The target is a DUF4145 domain-containing protein from Pseudomonas: MPYVQLNHDFTKFIDPELYASVLDKKDDGDSVLRLQLICERFLSVYLKERIAPENIEFFTTGKGKGAEILRHFNERLTTAVASGLPAELARPLKHLNKIRNDFAHNLDYEIKDVDMNKYFELVDSFTVDVGTPYGFEGNVKDFQIHGDGKITKASDSFQAGFTAATYVLMTKAGIWLVNDLNKREQLNVGGPLQ

The starting binder is a nanobody: EVQLVESGGGVVQPGGSLRLSCAASGFTFSLYTMYWYRQAAGIERELIASINSGGRSFYVDSVKGRFTISRDNSENTMYLQMNSLRAEDTGLYYCASNRNLFSGFVTPPPDYWGQGTLVTVSS

Backbone model:
Amino acid sequence: MPYVQLNHDFTKFIDPELYASVLDKKDDGDSVLRLQLICERFLSVYLKERIAPENIEFFTTGKGKGAEILRHFNERLTTAVASGLPAELARPLKHLNKIRNDFAHNLDYEIKDVDMNKYFELVDSFTVDVGTPYGFEGNVKDFQIHGDGKITKASDSFQAGFTAATYVLMTKAGIWLVNDLNKREQLNVGGPLQ
Amino acid sequence: EVQLVESGGGVVQPGGSLRLSCAASGFTFSLYTMYWYRQAAGIERELIASINSGGRSFYVDSVKGRFTISRDNSENTMYLQMNSLRAEDTGLYYCASNRNLFSGFVTPPPDYWGQGTLVTVSS
């Protein structure tokens, strides 16, 4: 296994520039779609680490650099859950995908406060062990977003709220995955491959 | 008990400089993100600068290039060097902290706050 690719591949879903680019979008549907695409990157990383190397060919689509594990969000999510993804991480991912689908299938769909508040609650309910008494105390609805020298509150708009919540979720997911791999003695950090 | 104690506030002319300090105790300073907030009259406290445990800093546009945040983990102290001060920089400056495990993109509300130190910029 490549020794650093998991830790360095985390930029695929926790790079702040990905999230800053979402804040530039003009409508909520495009914002949610892009956030959901970022979450798919996490799911692909997770599945690559969970599927035995000898079995990867049965889950891979495309060739070469274009090869991906499965193709669609729902396939990746359900396979991830079957492979041990915690329910507390899966629930906000499922909720985000439902909202994206609502935009895709209903020209008149508009996000409601209840949908964003539910997403905040689901993201806050996913907790990770960070090795100290301090945790992620606080509700994501109260967080501030810092982009291009400008501060936006998560509560200022649906776009800001979903962007902040998804960034928080993916950061927690990355920490969780490192902890999970470490418990399995599969984490590759530092140095050449063994 | 956690304590954050600001100092270095005062009265200064436009174009002048001040250096604020925040002495911290009661937590492992090197693991915490430190913040400077500013509160002008009639406005909520607003973040102006932060520095994470790895030494990476963030600034809002209104202070970028004029203010420099820094930390000294051996002295459990954070600093704010304020240069080219303007009248709109007048306000109460708060030190704050939390265990922020995110990059500089997202800031949770701080867990701990100081009492504030007053900075007045006037001719």

The site combines a target loop around T132 to F136, a stretch of strand and loop from F143 to K153, and helices bearing P16, Y19 and Y167. The nanobody meets it mainly through CDR3, with help from CDR2 and the framework. Residues are numbered sequentially along each chain, not by an antibody scheme.

All structures and binding outcomes here are computed, not measured. Each variant is compared with the parent sequence, meaning the best design up to that point.

## R to N at position 99

In CDR3, the binder's R99 hydrogen-bonds to target T132 and rests against Y134. Does changing it to N leave affinity intact?

Prediction: Yes, modelled affinity is about the same. N99 keeps the Y134 contact but loses T132, suggesting that this hydrogen bond is dispensable in the starting design. The parent sequence stays.

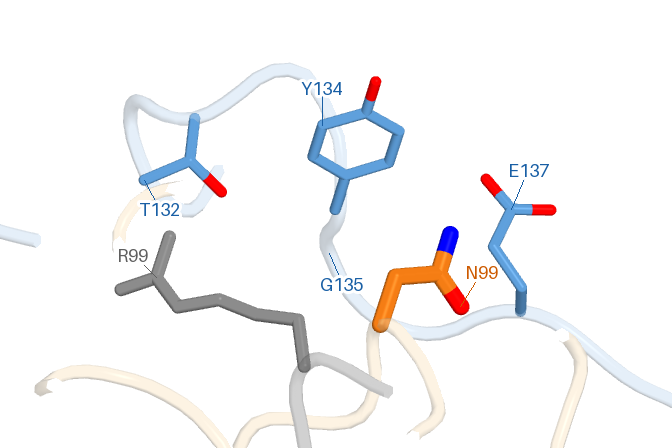
R to N at position 99 near target T132, Y134, G135 and E137, with the old side chain gray, the new one orange and target residues blue. Only one of the repeated predictions is pictured each time, with dashes for its possible hydrogen bonds; the text goes by what most predictions agree on, which may be fewer bonds.

## F to L at position 102, V to Q at position 106

The binder's F102 and V106 both touch target F143 and Y167, and F102 also reaches F136, V168 and T171. True or false: changing them to L and Q, respectively, alters binding very little.

Prediction: False; computed binding deteriorates sharply. No reliable pose emerges. A smaller side chain and a polar amide may suit this greasy patch poorly, but their effects cannot be separated.

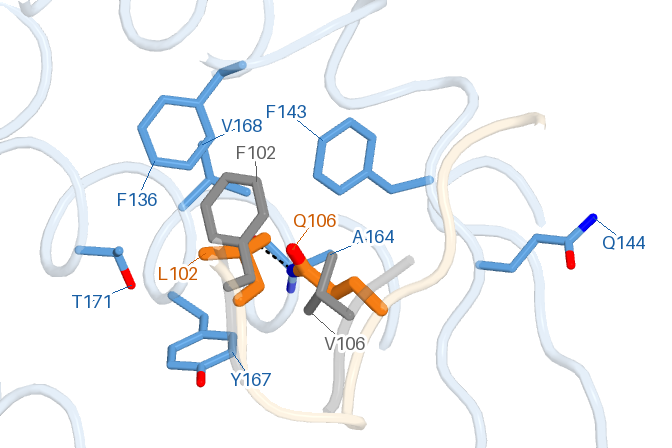
F to L at position 102 and V to Q at position 106, near target F136, F143 and Y167.

## P to Y at position 108

P108 in CDR3 sits against target F143. Would Y here make the nanobody a weaker binder?

Prediction: Yes, it is expected to be far weaker. The complex is too uncertain to show new contacts. Proline may hold the loop in shape, or tyrosine may be too bulky.

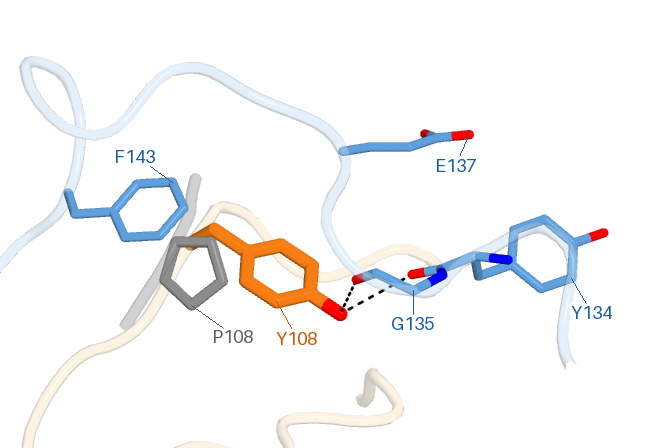
P to Y at position 108, near target Y134, G135, E137 and F143.

## G to D at position 104

G104 in CDR3 only grazes target H146. Suppose we need a binder at least as good as the parent sequence: does D here clear that bar?

Prediction: Yes, and surpasses it. D104 hydrogen-bonds to H146 through its backbone, so the benefit may come from settling a flexible loop more than from adding charge. The mutation is carried forward.

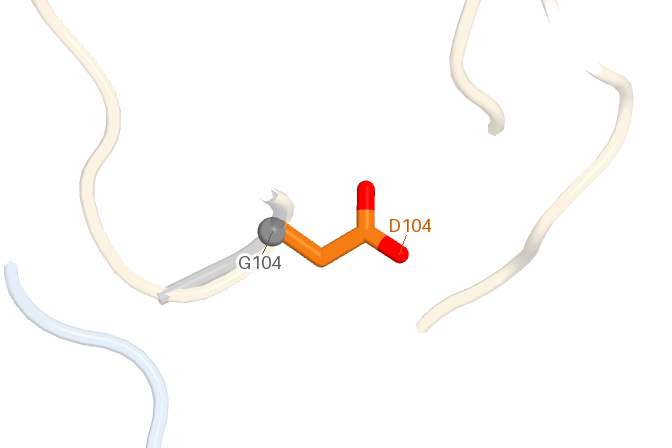
G to D at position 104, with no target residue near enough to draw.

## F to R at position 105

The binder's F105 nestles among target residues including P16, Y19, I145 and Y167, and its backbone pairs with that of H146. In which direction does R push binding?

Prediction: Nowhere much; modelled binding stays put. R105 keeps P16 and the backbone bond, and forms a salt bridge with target E17, which plausibly offsets the lost aromatic packing. The parent sequence keeps F.

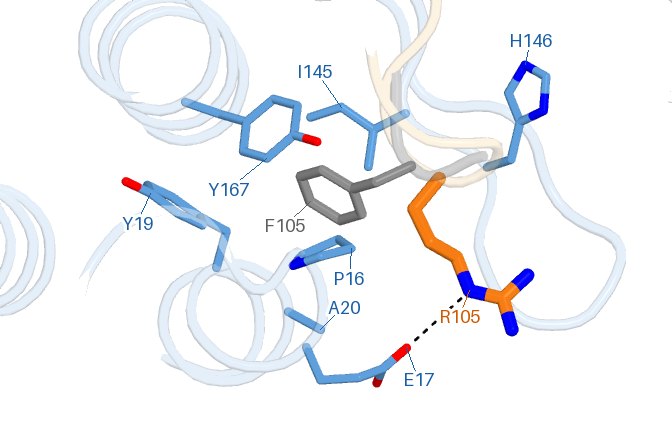
F to R at position 105, near target P16, E17, Y19, H146 and Y167.

## S to A at position 50, L to V at position 101

S50 in CDR2 brushes target H146, while L101 in CDR3 lies against Y134 and F136. Is a variant with A50 and V101 an upgrade?

Prediction: No, a downgrade. A50 makes no lasting contact, V101 reaches only Y134, and binder F58 loses target G149. Valine may be too short to span the aromatic rings, though losing the serine hydroxyl could also matter.

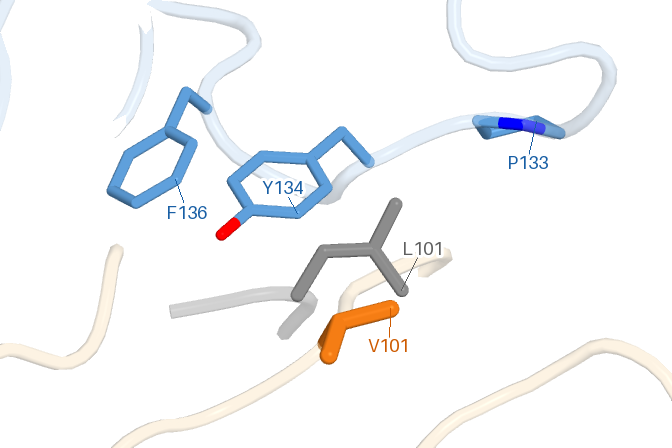
L to V at position 101, near target P133, Y134 and F136.

## S to T at position 57, T to S at position 107

S57 in CDR2 has no stable target contact. T107 in CDR3 pairs with the backbone of target Q144, and both touches and hydrogen-bonds to H146. Does swapping to T57 and S107 leave affinity intact?

Prediction: Predicted affinity actually increases. S107 keeps the hydrogen bonds, and T57 still has no steady contact. Elsewhere, binder Y37 gains a hydrogen bond to Q144, and V106 meets target I145. Dropping a methyl at 107 may let the loop settle, but neither mutation is tested alone. Both join the parent sequence.

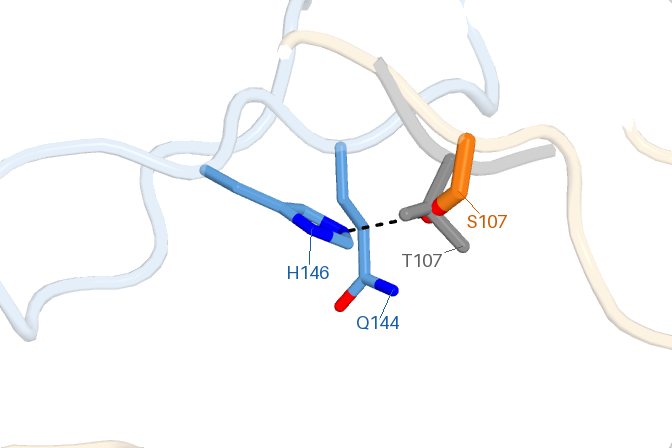
T to S at position 107, near target Q144 and H146.

## P to K at position 109

The binder's P109 leans on target D142 and F143. True or false: K here changes binding very little.

Prediction: False; modelled binding deteriorates badly. K109 touches D142 without forming a salt bridge and loses F143. Proline's ring probably supplies packing and rigidity that a flexible lysine cannot.

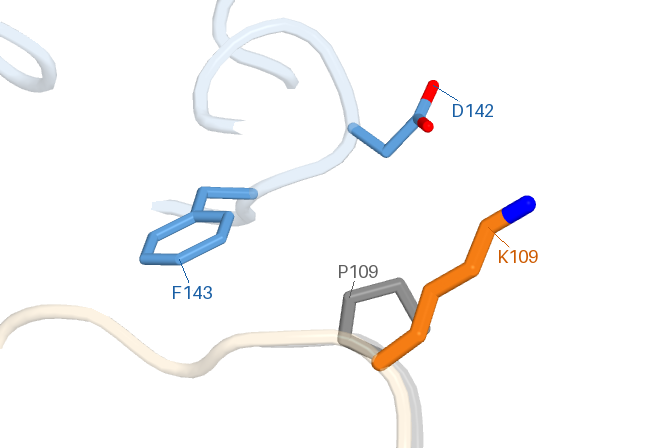
P to K at position 109, near target D142 and F143.

## N to L at position 100

N100 in CDR3 has no consistent partner on the target. Does changing it to L make a weaker binder?

Prediction: Not weaker; it is computed to be stronger. L100 settles against target G135 and F136, and binder R99 gains hydrogen bonds to the backbone of P133 and G135. Binder L101 and F102 give up F136, so the nonpolar leucine seems to reseat CDR3 along this target loop. The mutation is carried forward.

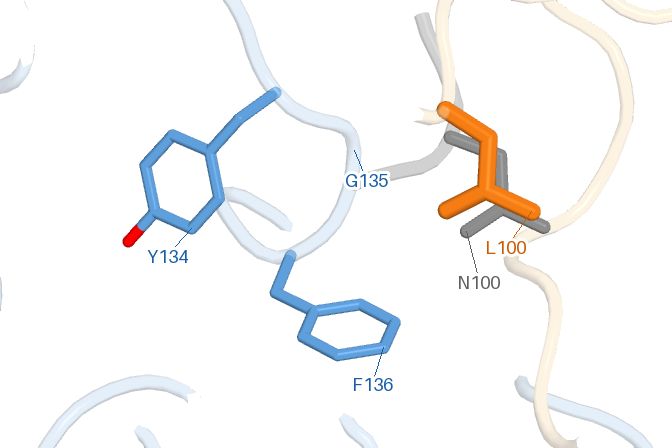
N to L at position 100, near target Y134, G135 and F136.

## F to A at position 58

F58 in CDR2 covers target H146, G149 and I151. Is a variant with A here at least as good as the parent sequence?

Prediction: No, it falls far short. A58 still touches those residues and new contacts appear nearby, but the framework loses its polar links from Y37, E44 and D61 to target Q144, K153 and G149. The large ring likely holds this face of the nanobody in position.

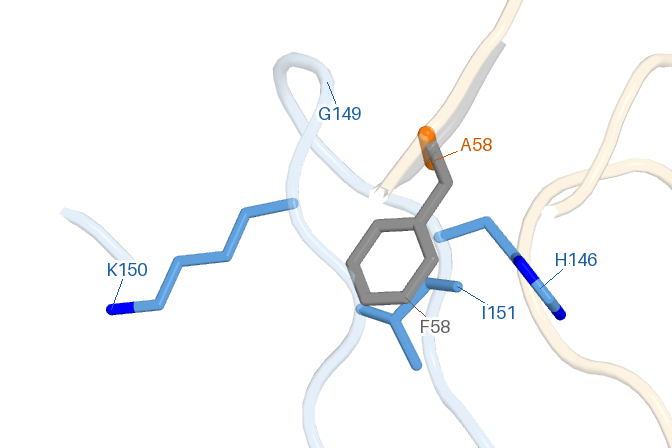
F to A at position 58, near target H146, G149, K150 and I151, with the old binder overlaid on the new pose.

## S to F at position 50

The binder's S50 makes only glancing contact with target H146. Which way does F move binding?

Prediction: Neither way; expected binding holds about level. F50 lies against H146 while binder S107 stops packing there, which looks like an even trade. The parent sequence is unchanged.

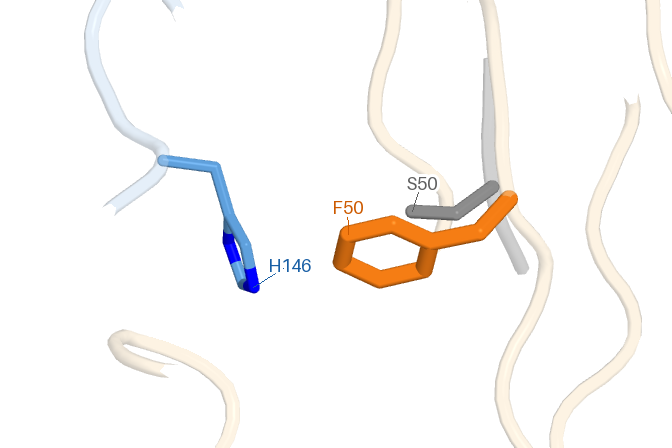
S to F at position 50, beside target H146.

## F to L at position 105

The binder's F105 now contacts target P16, Y19, A20, I145 and Y167, with a backbone bond to H146. Is L an upgrade?

Prediction: No, a downgrade. L105 keeps the backbone bond but misses P16 and A20, and binder R99 loses some of its loop contacts. Leucine probably fills less of the pocket and, unlike arginine, offers no salt bridge in return.

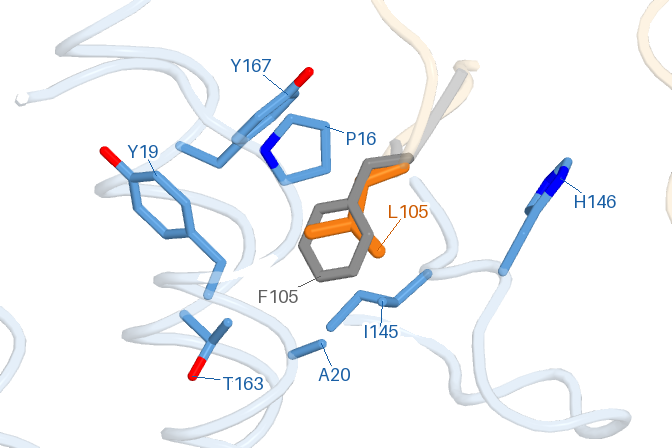
F to L at position 105, near target P16, Y19, A20, I145 and Y167.

## R to K at position 99

The binder's R99 now hydrogen-bonds to target T132 and the backbone of P133 and G135. Does K leave affinity intact?

Prediction: No, computed affinity drops steeply. K99 finds no steady partner, and binder L100 and L101 lose target G135 and Y134, respectively. Charge alone seems insufficient. Since N is tolerated in the starting design, arginine's hydrogen bonding may matter mainly once CDR3 has reseated.

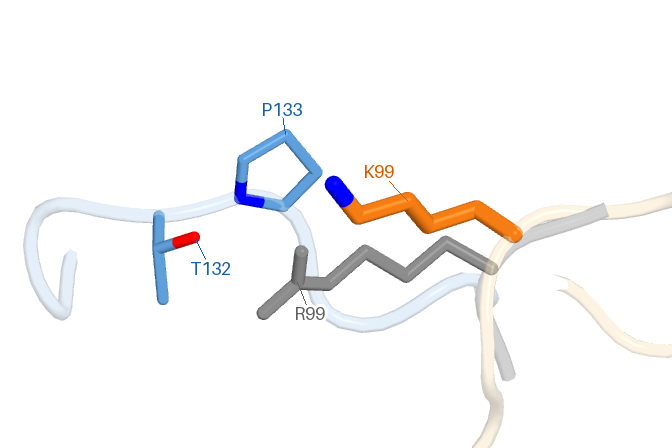
R to K at position 99, near target T132 and P133.

## R to Y at position 99

Besides its hydrogen bonds, binder R99 presses against target T132 and P133. True or false: Y here makes little difference to binding.

Prediction: False; predicted binding is much worse. Y99 touches T132 and Y134 without the hydrogen bonds. Binder L100 loses its packing, and L101 its backbone bond to Y134. An aromatic ring apparently cannot support the network this parent sequence uses.

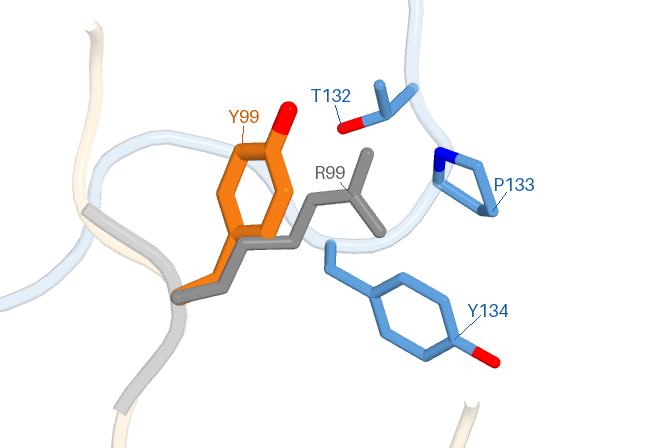
R to Y at position 99, near target T132, P133 and Y134.

## S to R at position 50

The binder's small S50 scarcely reaches target H146. Might a long, charged R weaken binding?

Prediction: Not weaker, just about equivalent in the model. R50 hydrogen-bonds to H146 as binder S107 loses its own bond there, so one partner seems to replace another. The parent sequence keeps S.

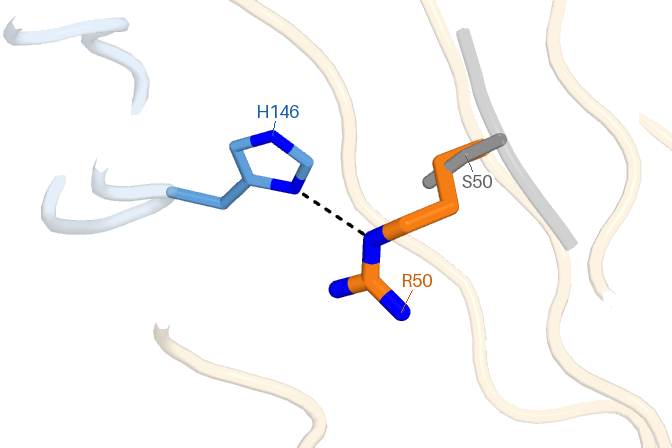
S to R at position 50, beside target H146.

## L to Q at position 100, S to H at position 107

The binder's L100 rests on target G135 and F136, while S107 hydrogen-bonds to Q144 and H146. Does a variant with Q100 and H107 measure up to the parent sequence?

Prediction: Yes, it roughly matches it. Q100 only skims Y134 and G135, while H107 preserves serine's contacts. New packing by binder F102 and V106 on target T171 and A164 may compensate, though each mutation's share is unknown. Neither is kept.

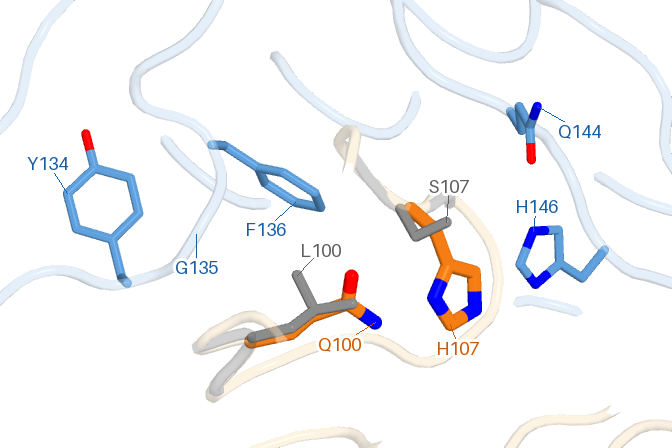
L to Q at position 100 and S to H at position 107, near target Y134, G135, F136, Q144 and H146.

## V to I at position 106, S to I at position 107

The binder's V106 sits among target F136, F143 and Y167, and S107 bonds to Q144 and H146. In which direction does I at both positions push binding?

Prediction: Far downward in the model. I106 trades F136 for target I145 and A164, and I107 keeps the backbone pairing but loses the hydrogen bond to H146. Binder Y37 and R99 also lose hydrogen bonds. Extra bulk may displace the loop, but neither mutation can be singled out.

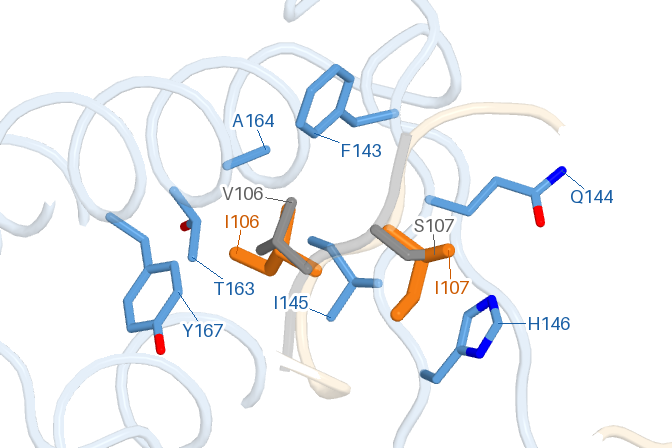
V to I at position 106 and S to I at position 107, near target F143, Q144, I145, H146, A164 and Y167.

## What this target wants

The best design carries S to T at position 57, N to L at position 100, G to D at position 104 and T to S at position 107. It is predicted to bind far better than the start, with a confidently modelled interface.

Its sequence is: EVQLVESGGGVVQPGGSLRLSCAASGFTFSLYTMYWYRQAAGIERELIASINSGGRTFYVDSVKGRFTISRDNSENTMYLQMNSLRAEDTGLYYCASNRLLFSDFVSPPPDYWGQGTLVTVSS

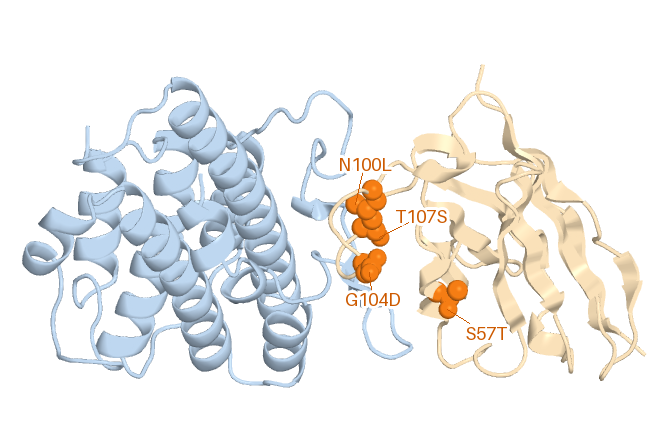
The final complex, with the target pale blue, the binder pale orange and side chains that differ from the start as orange spheres.

The predictions favor a CDR3 that hydrogen-bonds along both the target's T132 to G135 loop and its Q144 to H146 strand. At the loop, they favor binder R99 alongside L100 and L101. At the strand, they favor D over G at 104, and a hydrogen-bonding side chain such as S at 107. Position 105 suits a pocket-filling F, or an R that reaches target E17.

They also favor keeping hydrophobic F102 and V106, though these are only changed in combinations, and the prolines at 108 and 109 against target F143. In CDR2, aromatic F58 appears to support the framework contacts, while position 50 accepts S, F or R.

The changes to avoid, by these predictions, are replacing either proline, shrinking F58 or F105, putting K or Y at 99 beside L100, and placing isoleucine at both 106 and 107.